# Side-chain changes in a minibinder against a DUF861 protein

The surface covered by the binder, on a DUF861 domain-containing protein from Actinomycetota, comprised several strands and their neighbouring loops, with hydrophobic side chains interspersed among charged ones. All structures and binding effects described here were computed, and none was measured.

Target sequence: MSERVEPTITVLSGSTISVPEAVAKPNSIDGQMESVLMAWISPDEAVETGIWECSPGTFIVHRDGYDEIAQILSGSATITGEDGTVVELKVDSTIVTPEGWRGTWVVHEPIRKMFVIRRFK

Starting binder, 94 residues: EEEEEEISEEDFKYFLDYVERIYQAYRQYQGKEEAIKKIREKFKDKKFVRRQLKFLKNSKNPSSRRTFYLLRSKGFRKNKEKIVERALEEIKKQ

Structure prediction before any mutation:
Amino acid sequence: MSERVEPTITVLSGSTISVPEAVAKPNSIDGQMESVLMAWISPDEAVETGIWECSPGTFIVHRDGYDEIAQILSGSATITGEDGTVVELKVDSTIVTPEGWRGTWVVHEPIRKMFVIRRFK
Amino acid sequence: EEEEEEISEEDFKYFLDYVERIYQAYRQYQGKEEAIKKIREKFKDKKFVRRQLKFLKNSKNPSSRRTFYLLRSKGFRKNKEKIVERALEEIKKQ
Repeated sequence: MSERVEPTITVLSGSTISVPEAVAKPNSIDGQMESVLMAWISPDEAVETGIWECSPGTFIVHRDGYDEIAQILSGSATITGEDGTVVELKVDSTIVTPEGWRGTWVVHEPIRKMFVIRRFK
Repeated sequence: EEEEEEISEEDFKYFLDYVERIYQAYRQYQGKEEAIKKIREKFKDKKFVRRQLKFLKNSKNPSSRRTFYLLRSKGFRKNKEKIVERALEEIKKQ
């Protein structure tokens, strides 16, 4: 890695920025649509952040090889871990689902979140 | 036949934007390399392609409706694997 990139600031108005048109969510069990606006990826690709939107419904997630920190900007969901832990998410909820976490999200109304993903290599 | 029909550069731009949206959704939970692999496999799956056509046809977004017609075109169908690989190569450059 011999090139130097000048650092710049990324600013994200998370609650209001437009996201791309949604696509069918691959891990949904009832036809949810999702959109990801990838706002920044670190040069080494270990960290990424952006905005995610998703329609109501249920999906299953396995955090294989990454952590996620997220804050709910609008909407609501219930998450249930494989250990039976239940967490209710609403506006201003901040949650960490660490590497190895497995569970189910039930999205009750159109949801928007800011996310930060840290990937392990 | 003399020459195979090709898609226009403008049409490829719409297709690339569409694949980019799928890529960003897939990569968020499995990473770049696995997302690219999954997209390649999905476009070989007739059921996946049929679902994409149904979704795109019903979209209110004009660019998605344009992509719907592209996916149905003779040029796309005859060159699908090449066009998909070209889009994935552009994504890898990011």

The binder's first helix ran from the target loop bearing Glu21, Val23 and Pro26 to the strands bearing Val36, Glu48, Ile117 and Arg119. Its third and fourth helices added contacts on the loop side. Each trial modified the best design so far, called the parent.

## Trial 1: Arg27→Tyr

The predicted effect of Arg27→Tyr was to weaken binding. In the first helix, Arg27 had lain against target Ile41 and formed a salt bridge with Glu48, despite the nearby positive charge of target Arg119. The variant could not be placed reliably, possibly because neutral tyrosine cannot supply that charge pairing.

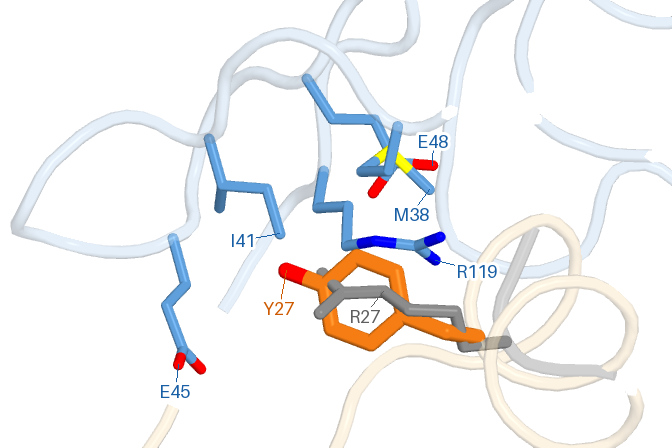
Arg27→Tyr, with the old side chain in gray, the new in orange, and target residues including Ile41, Glu48 and Arg119 in blue. Only one of the repeated predictions is pictured each time, with dashes for its possible hydrogen bonds; only those that persist from model to model count as bonds in the text.

## Trial 2: Ala25→Glu + Gln28→Tyr + Gly31→Trp

If tested, Ala25→Glu + Gln28→Tyr + Gly31→Trp would be expected to come out level with the parent. Tyr28 added hydrogen bonds to target Glu68 and Lys113, and Trp31, in a loop, spread over target Glu45 and Phe120. Glu25 bonded to the backbone of target Val36 but approached the like charge of Glu34. Gains and costs may have cancelled, and the parent was retained.

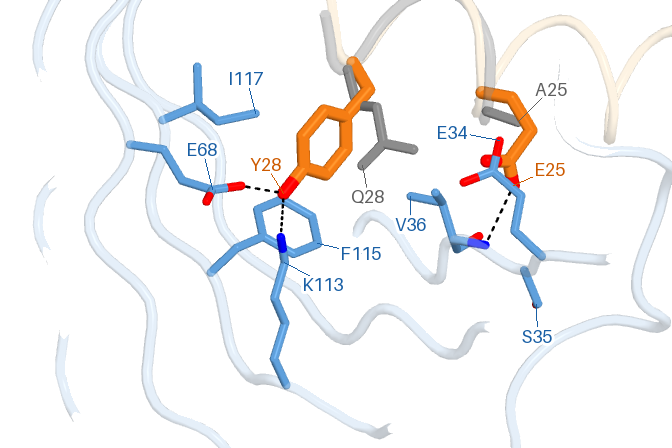
Gln28→Tyr and Ala25→Glu with target Glu34, Val36, Glu68 and Lys113.

## Trial 3: Gln28→Lys + Tyr29→Gln + Ser64→Thr

In silico, the affinity of Gln28→Lys + Tyr29→Gln + Ser64→Thr improved over the parent. Gln28 had rested on target Ile117; lysine also lay along Val36, Trp52 and Phe115 and formed a salt bridge with Glu68. Its hydrocarbon stem and charged tip plausibly suited this mixed site.

Gln29 hydrogen-bonded to target Asn27, which tyrosine had only grazed, and Thr64 in the fourth helix added packing to an existing hydrogen bond with target Glu21. No change could be credited alone, and all three were carried forward.

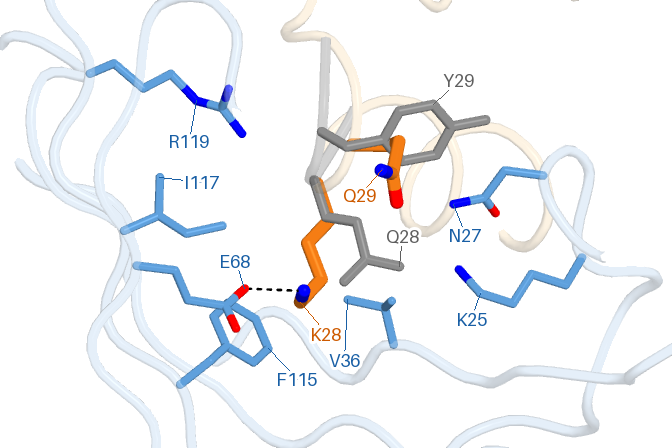
Gln28→Lys and Tyr29→Gln with target Asn27, Val36, Glu68 and Phe115.

## Trial 4: Phe55→Leu

Phe55→Leu gave a better predicted binder. In the third helix, phenylalanine had touched target Met33, whereas leucine reached both Met33 and Ala24. The branched side chain may have fitted these loop residues better than a flat ring. This variant became the parent.

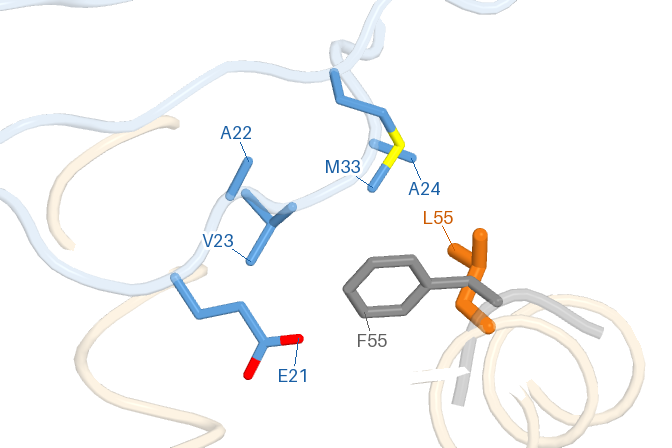
Phe55→Leu with target Ala24 and Met33.

## Trial 5: Ala25→Pro

According to the prediction, Ala25→Pro made the binder worse at holding the target. Proline kept alanine's contact with target Glu34 and added Val36, but binder Ile22, Lys28 and Leu55 lost their contacts with target Val23, Trp52 and Met33, respectively. Lacking a backbone amide hydrogen, proline probably distorted the first helix.

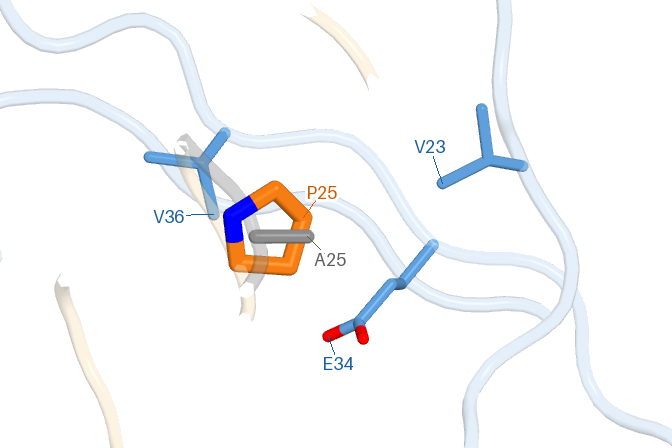
Ala25→Pro with target Val23, Glu34 and Val36.

## Trial 6: Tyr18→Phe

What Tyr18→Phe did to modelled binding was weaken it. Neither ring made lasting contact with the target from this position in the first helix, so the interface did not explain why the hydroxyl mattered.

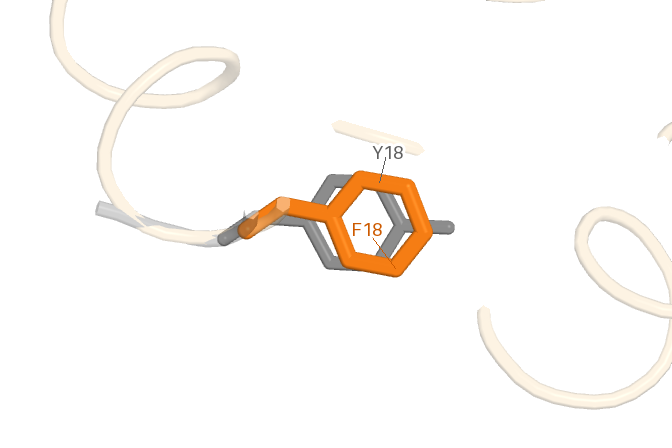
Tyr18→Phe, with no target residue near enough to draw.

## Trial 7: Lys28→Asn + Gly31→Asp + Thr64→His

In a test, Lys28→Asn + Gly31→Asp + Thr64→His would be expected to fall far behind the parent. No dependable bound arrangement emerged. Asparagine was probably too short to replace lysine at target Glu68, Asp31 restricted a flexible loop position, and histidine may have disturbed threonine's contact with target Glu21. These possible costs could not be separated.

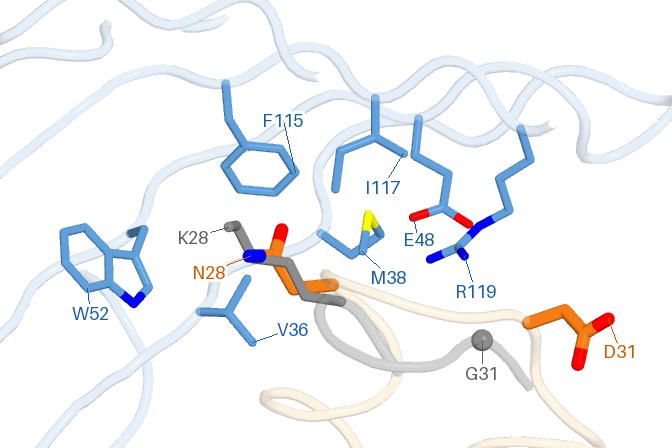
Lys28→Asn and Gly31→Asp with target Trp52, Phe115 and Arg119.

## Trial 8: Gln30→Tyr

The computed affinity of the Gln30→Tyr variant rose above the parent's. At the end of the first helix, glutamine had scarcely reached target Arg119. Tyrosine instead settled against target Pro26, and neighbouring binder Gln29 gained a hydrogen bond to target Tyr66. Aromatic rings pack well against proline, which may have steadied this end of the helix. The change was kept.

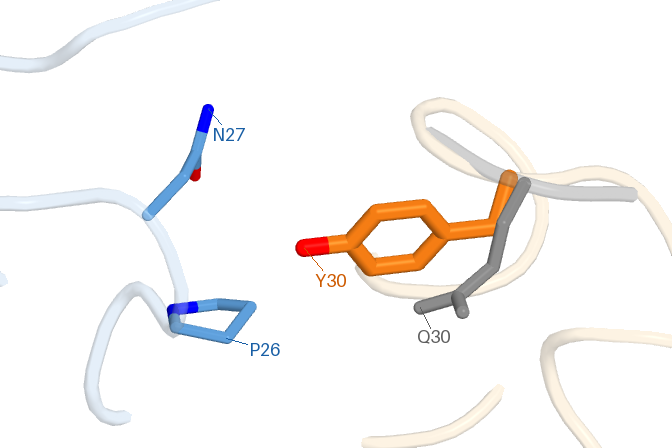
Gln30→Tyr with target Pro26 and Asn27.

## Trial 9: Leu56→Ala

Leu56→Ala yielded a worse binder in the prediction. Neither residue consistently touched the target, leaving the result unexplained by contacts. The larger leucine may have supported the third helix within the binder's own fold.

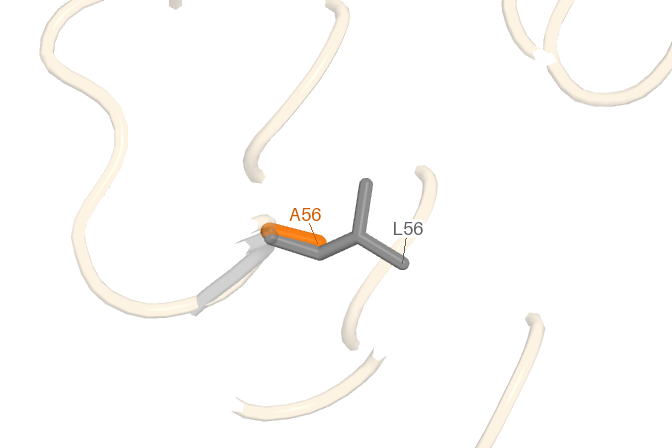
Leu56→Ala, with no target residue within drawing range.

## Trial 10: Arg21→Phe + Ile22→Val + Gln52→Met

As modelled, Arg21→Phe + Ile22→Val + Gln52→Met left the binder far less able to hold the target. In the parent, Arg21 had paired with target Glu21, Ile22 had rested on target Val23, and Gln52 had only brushed target Ala24. The variant's placement was uncertain. Removing a salt bridge while shortening its hydrophobic neighbour offered a plausible explanation, although neither change was isolated.

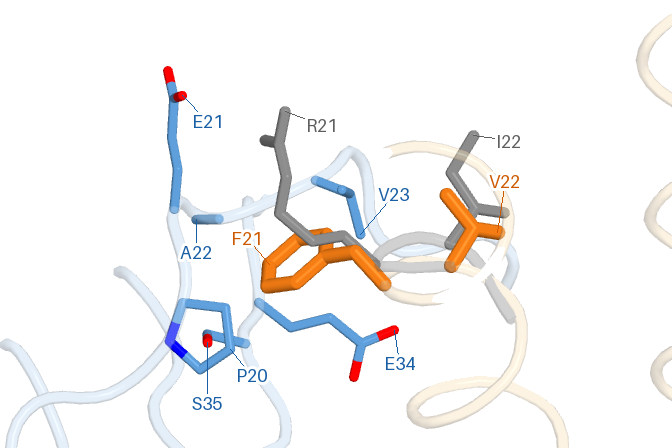
Arg21→Phe and Ile22→Val, laid onto the parent's pose, with target Pro20, Glu21 and Val23.

## Trial 11: Lys32→Arg + Lys42→Ser + Arg51→Gly

Together, Lys32→Arg + Lys42→Ser + Arg51→Gly weakened predicted binding. In the second helix, the salt bridge from Lys32 to target Glu45 dwindled to a marginal contact, although arginine preserved the charge. Position 42 had no stable target contact either way, and Gly51 lost arginine's faint contacts with the target loops. Binder Arg21 gained a hydrogen bond to the backbone of target Glu21, apparently too little to compensate.

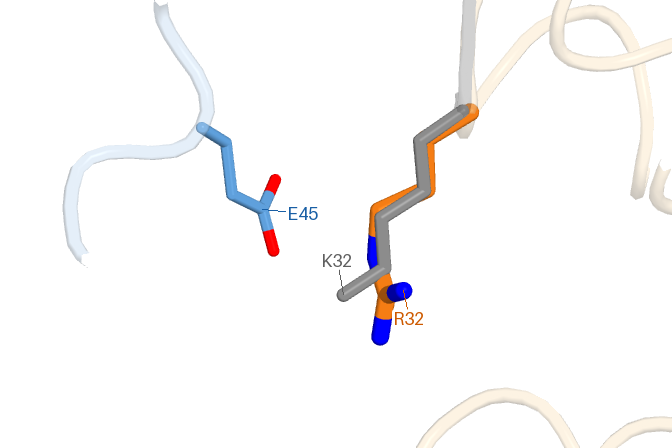
Lys32→Arg with target Glu45.

## Trial 12: Ile22→Met

If tested, Ile22→Met would be expected to trail the parent. Both side chains met target Val23 from the first helix, and binder Arg21 gained a hydrogen bond to the backbone of target Glu21. The contacts thus showed no cause, although immobilising flexible methionine may have cost more entropy.

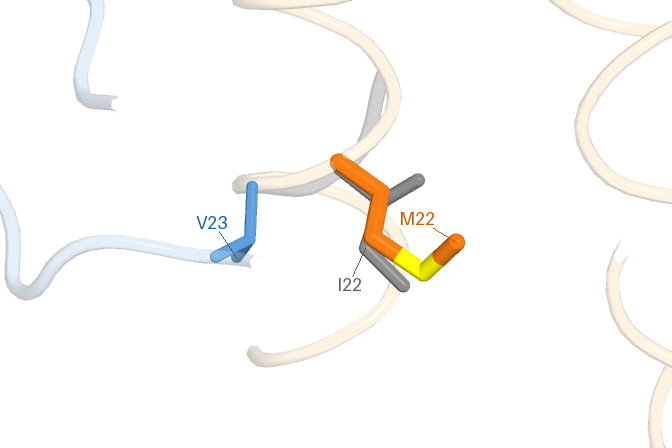
Ile22→Met with target Val23.

## Trial 13: Arg27→Phe + Lys28→Arg + Asn61→Ser

In silico, the affinity of Arg27→Phe + Lys28→Arg + Asn61→Ser declined steeply relative to the parent. Phe27 lay against target Met38, Ile41 and Glu48 but forfeited the salt bridge to Glu48. Arg28 largely reproduced lysine's contacts, while Ser61, in a loop, lost asparagine's hydrogen bond to target Glu21. Binder Gln29 and Lys32 also lost their bonds to target Tyr66 and Glu45. Added hydrophobic contact seemingly could not replace this polar network.

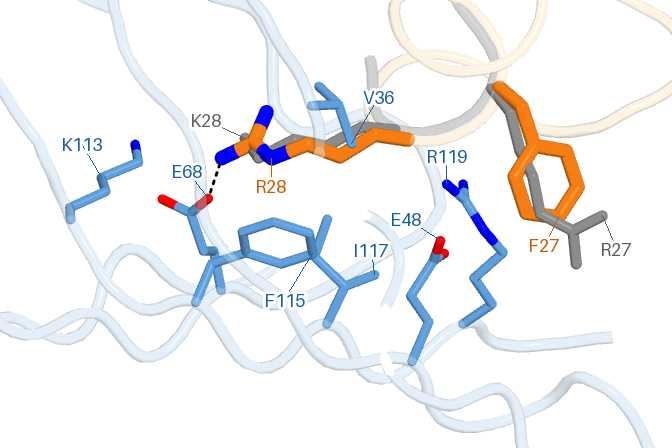
Lys28→Arg and Arg27→Phe with target Glu48, Glu68, Phe115 and Arg119.

## Trial 14: Arg51→Gly

Arg51→Gly alone made a poorer predicted binder. Arginine's glancing contacts with target Ala24, Gly31 and Met33 disappeared, and glycine may also have loosened the third helix. This change could therefore have contributed to the decline in trial 11, which could not be assigned simply to Lys32→Arg.

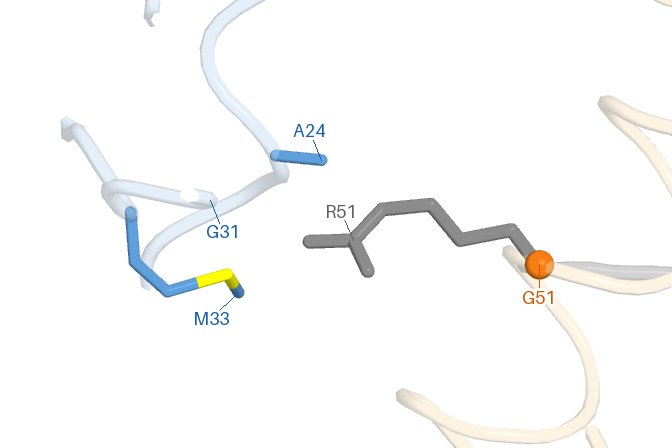
Arg51→Gly with target Ala24, Gly31 and Met33.

## Trial 15: Gln29→Lys

According to the prediction, Gln29→Lys loosened the binder's hold on the target. Glutamine had hydrogen-bonded to target Tyr66 through both backbone and side chain. Lysine instead lay along target Pro26 and Asn27 and paired with Glu34, close to the positive Lys25. Repulsion and lost hydrogen bonding probably outweighed the new salt bridge.

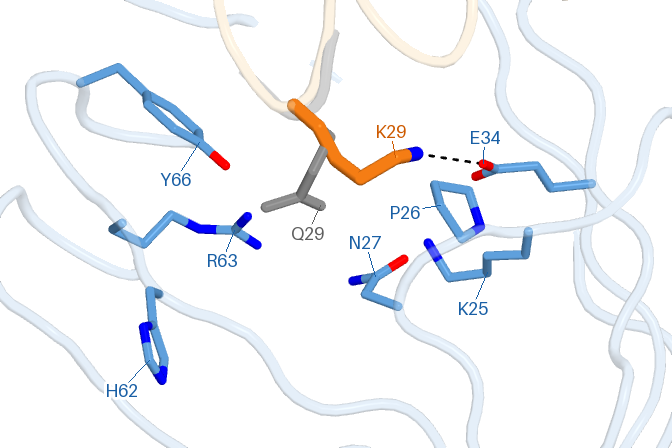
Gln29→Lys with target Lys25, Pro26, Asn27, Glu34 and Tyr66.

## Trial 16: Arg21→Asn

The computed effect of Arg21→Asn was to weaken binding. Arginine had extended from the first helix over target Pro20 and Glu21, forming a salt bridge with the latter. Asparagine hardly reached either, suggesting that length, charge or both mattered. Binder Asn61 gained packing against target Glu21, without restoring the balance.

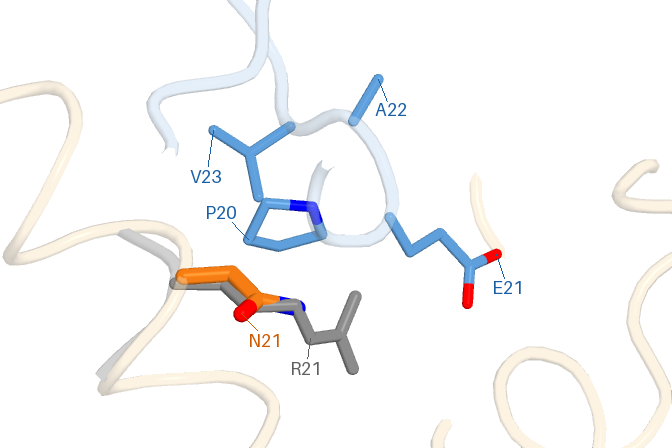
Arg21→Asn with target Pro20, Glu21 and Val23.

## Trial 17: Gly31→Pro

On testing, Gly31→Pro would be expected to come out far behind the parent. Proline pressed against target Arg119, which glycine had only skimmed, and binder Tyr18 and Arg21 gained contact with target Val23. However, Gln29 lost its hydrogen bonding to target Tyr66, and Tyr30 left target Pro26. A rigid residue in this loop probably displaced the adjoining end of the first helix.

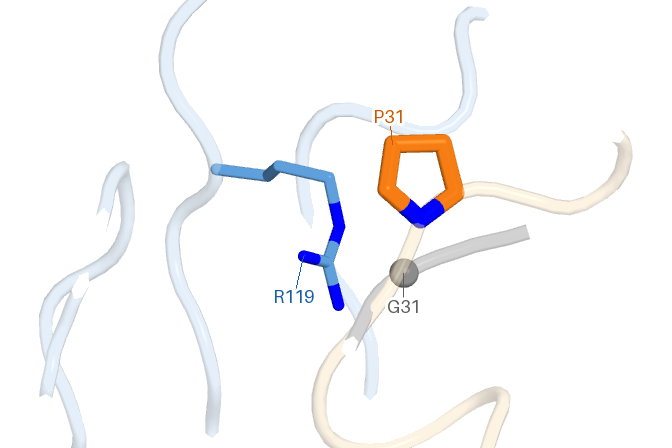
Gly31→Pro with target Arg119.

## Trial 18: Arg27→Ala

The modelled affinity of the Arg27→Ala variant fell far below the parent's. Truncation removed the group that had paired with target Glu48, and no trustworthy placement was found. Together with the tyrosine and phenylalanine variants, this suggested that the position needed a long, positive side chain and that bulk alone was insufficient.

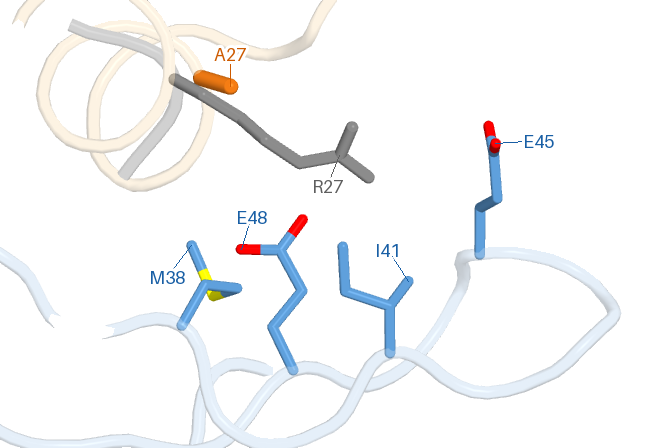
Arg27→Ala, laid onto the parent's pose, with target Met38, Ile41, Glu45 and Glu48.

## Trial 19: Lys28→His

Lys28→His brought essentially no change in predicted binding. Histidine retained the packing against target Val36, Trp52, Phe115 and Ile117 and replaced the Glu68 salt bridge with a hydrogen bond, while binder Gln29 gained contact with target Asn27. Relief from repulsion by target Arg63 and Lys113 may have offset the lost charge pairing. Lysine was retained.

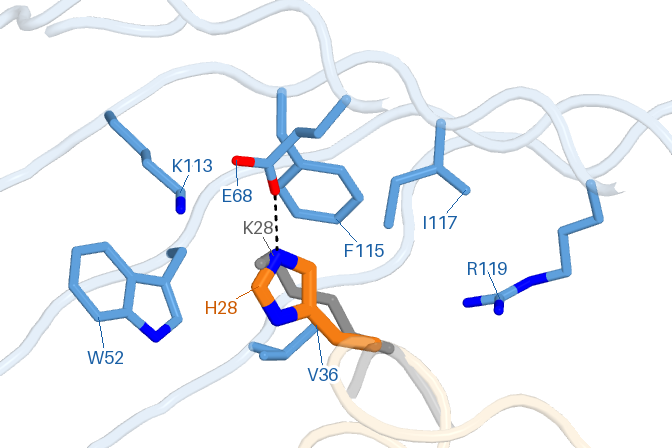
Lys28→His with target Val36, Trp52, Glu68, Lys113 and Phe115.

## The resulting design

The best design came from trial 8 and carried Gln28→Lys + Tyr29→Gln + Gln30→Tyr + Phe55→Leu + Ser64→Thr. It was predicted to bind far better than the starting design, with a confidently modelled interface.

Final sequence: EEEEEEISEEDFKYFLDYVERIYQAYRKQYGKEEAIKKIREKFKDKKFVRRQLKLLKNSKNPSTRRTFYLLRSKGFRKNKEKIVERALEEIKKQ

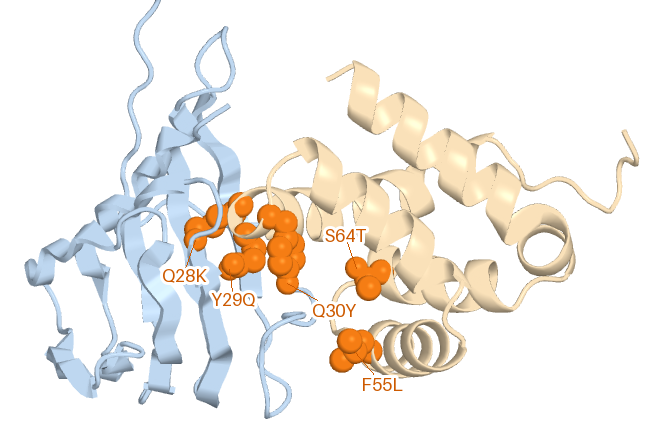
The final complex, with the target in pale blue, the binder in pale orange and side chains differing from the start as orange spheres.

## What the target wanted from a binder

The predictions favoured an interface carried by the first helix, with Arg21 and Arg27 reaching target Glu21 and Glu48. Position 28 suited a side chain that could pack among target Val36, Trp52, Phe115 and Ile117 while offering Glu68 a polar partner; lysine and histidine served about equally.

Around these anchors, the preferred residues were Ile22 against target Val23, Gln29 bonded to target Tyr66, Tyr30 against target Pro26 and Leu55 against target Met33. The best design also paired Lys32 with target Glu45 and surrounded target Glu21 with hydrogen bonds from Ser59, Asn61 and Thr64, although their individual contributions were not isolated.

The predictions disfavoured neutral replacements for either anchoring arginine, methionine at binder position 22, lysine at 29 and proline at 25 or 31. They also favoured preserving binder Tyr18, Arg51 and Leu56 despite their scant contact with the target, and generally rewarded added contacts only when the existing polar pairings survived.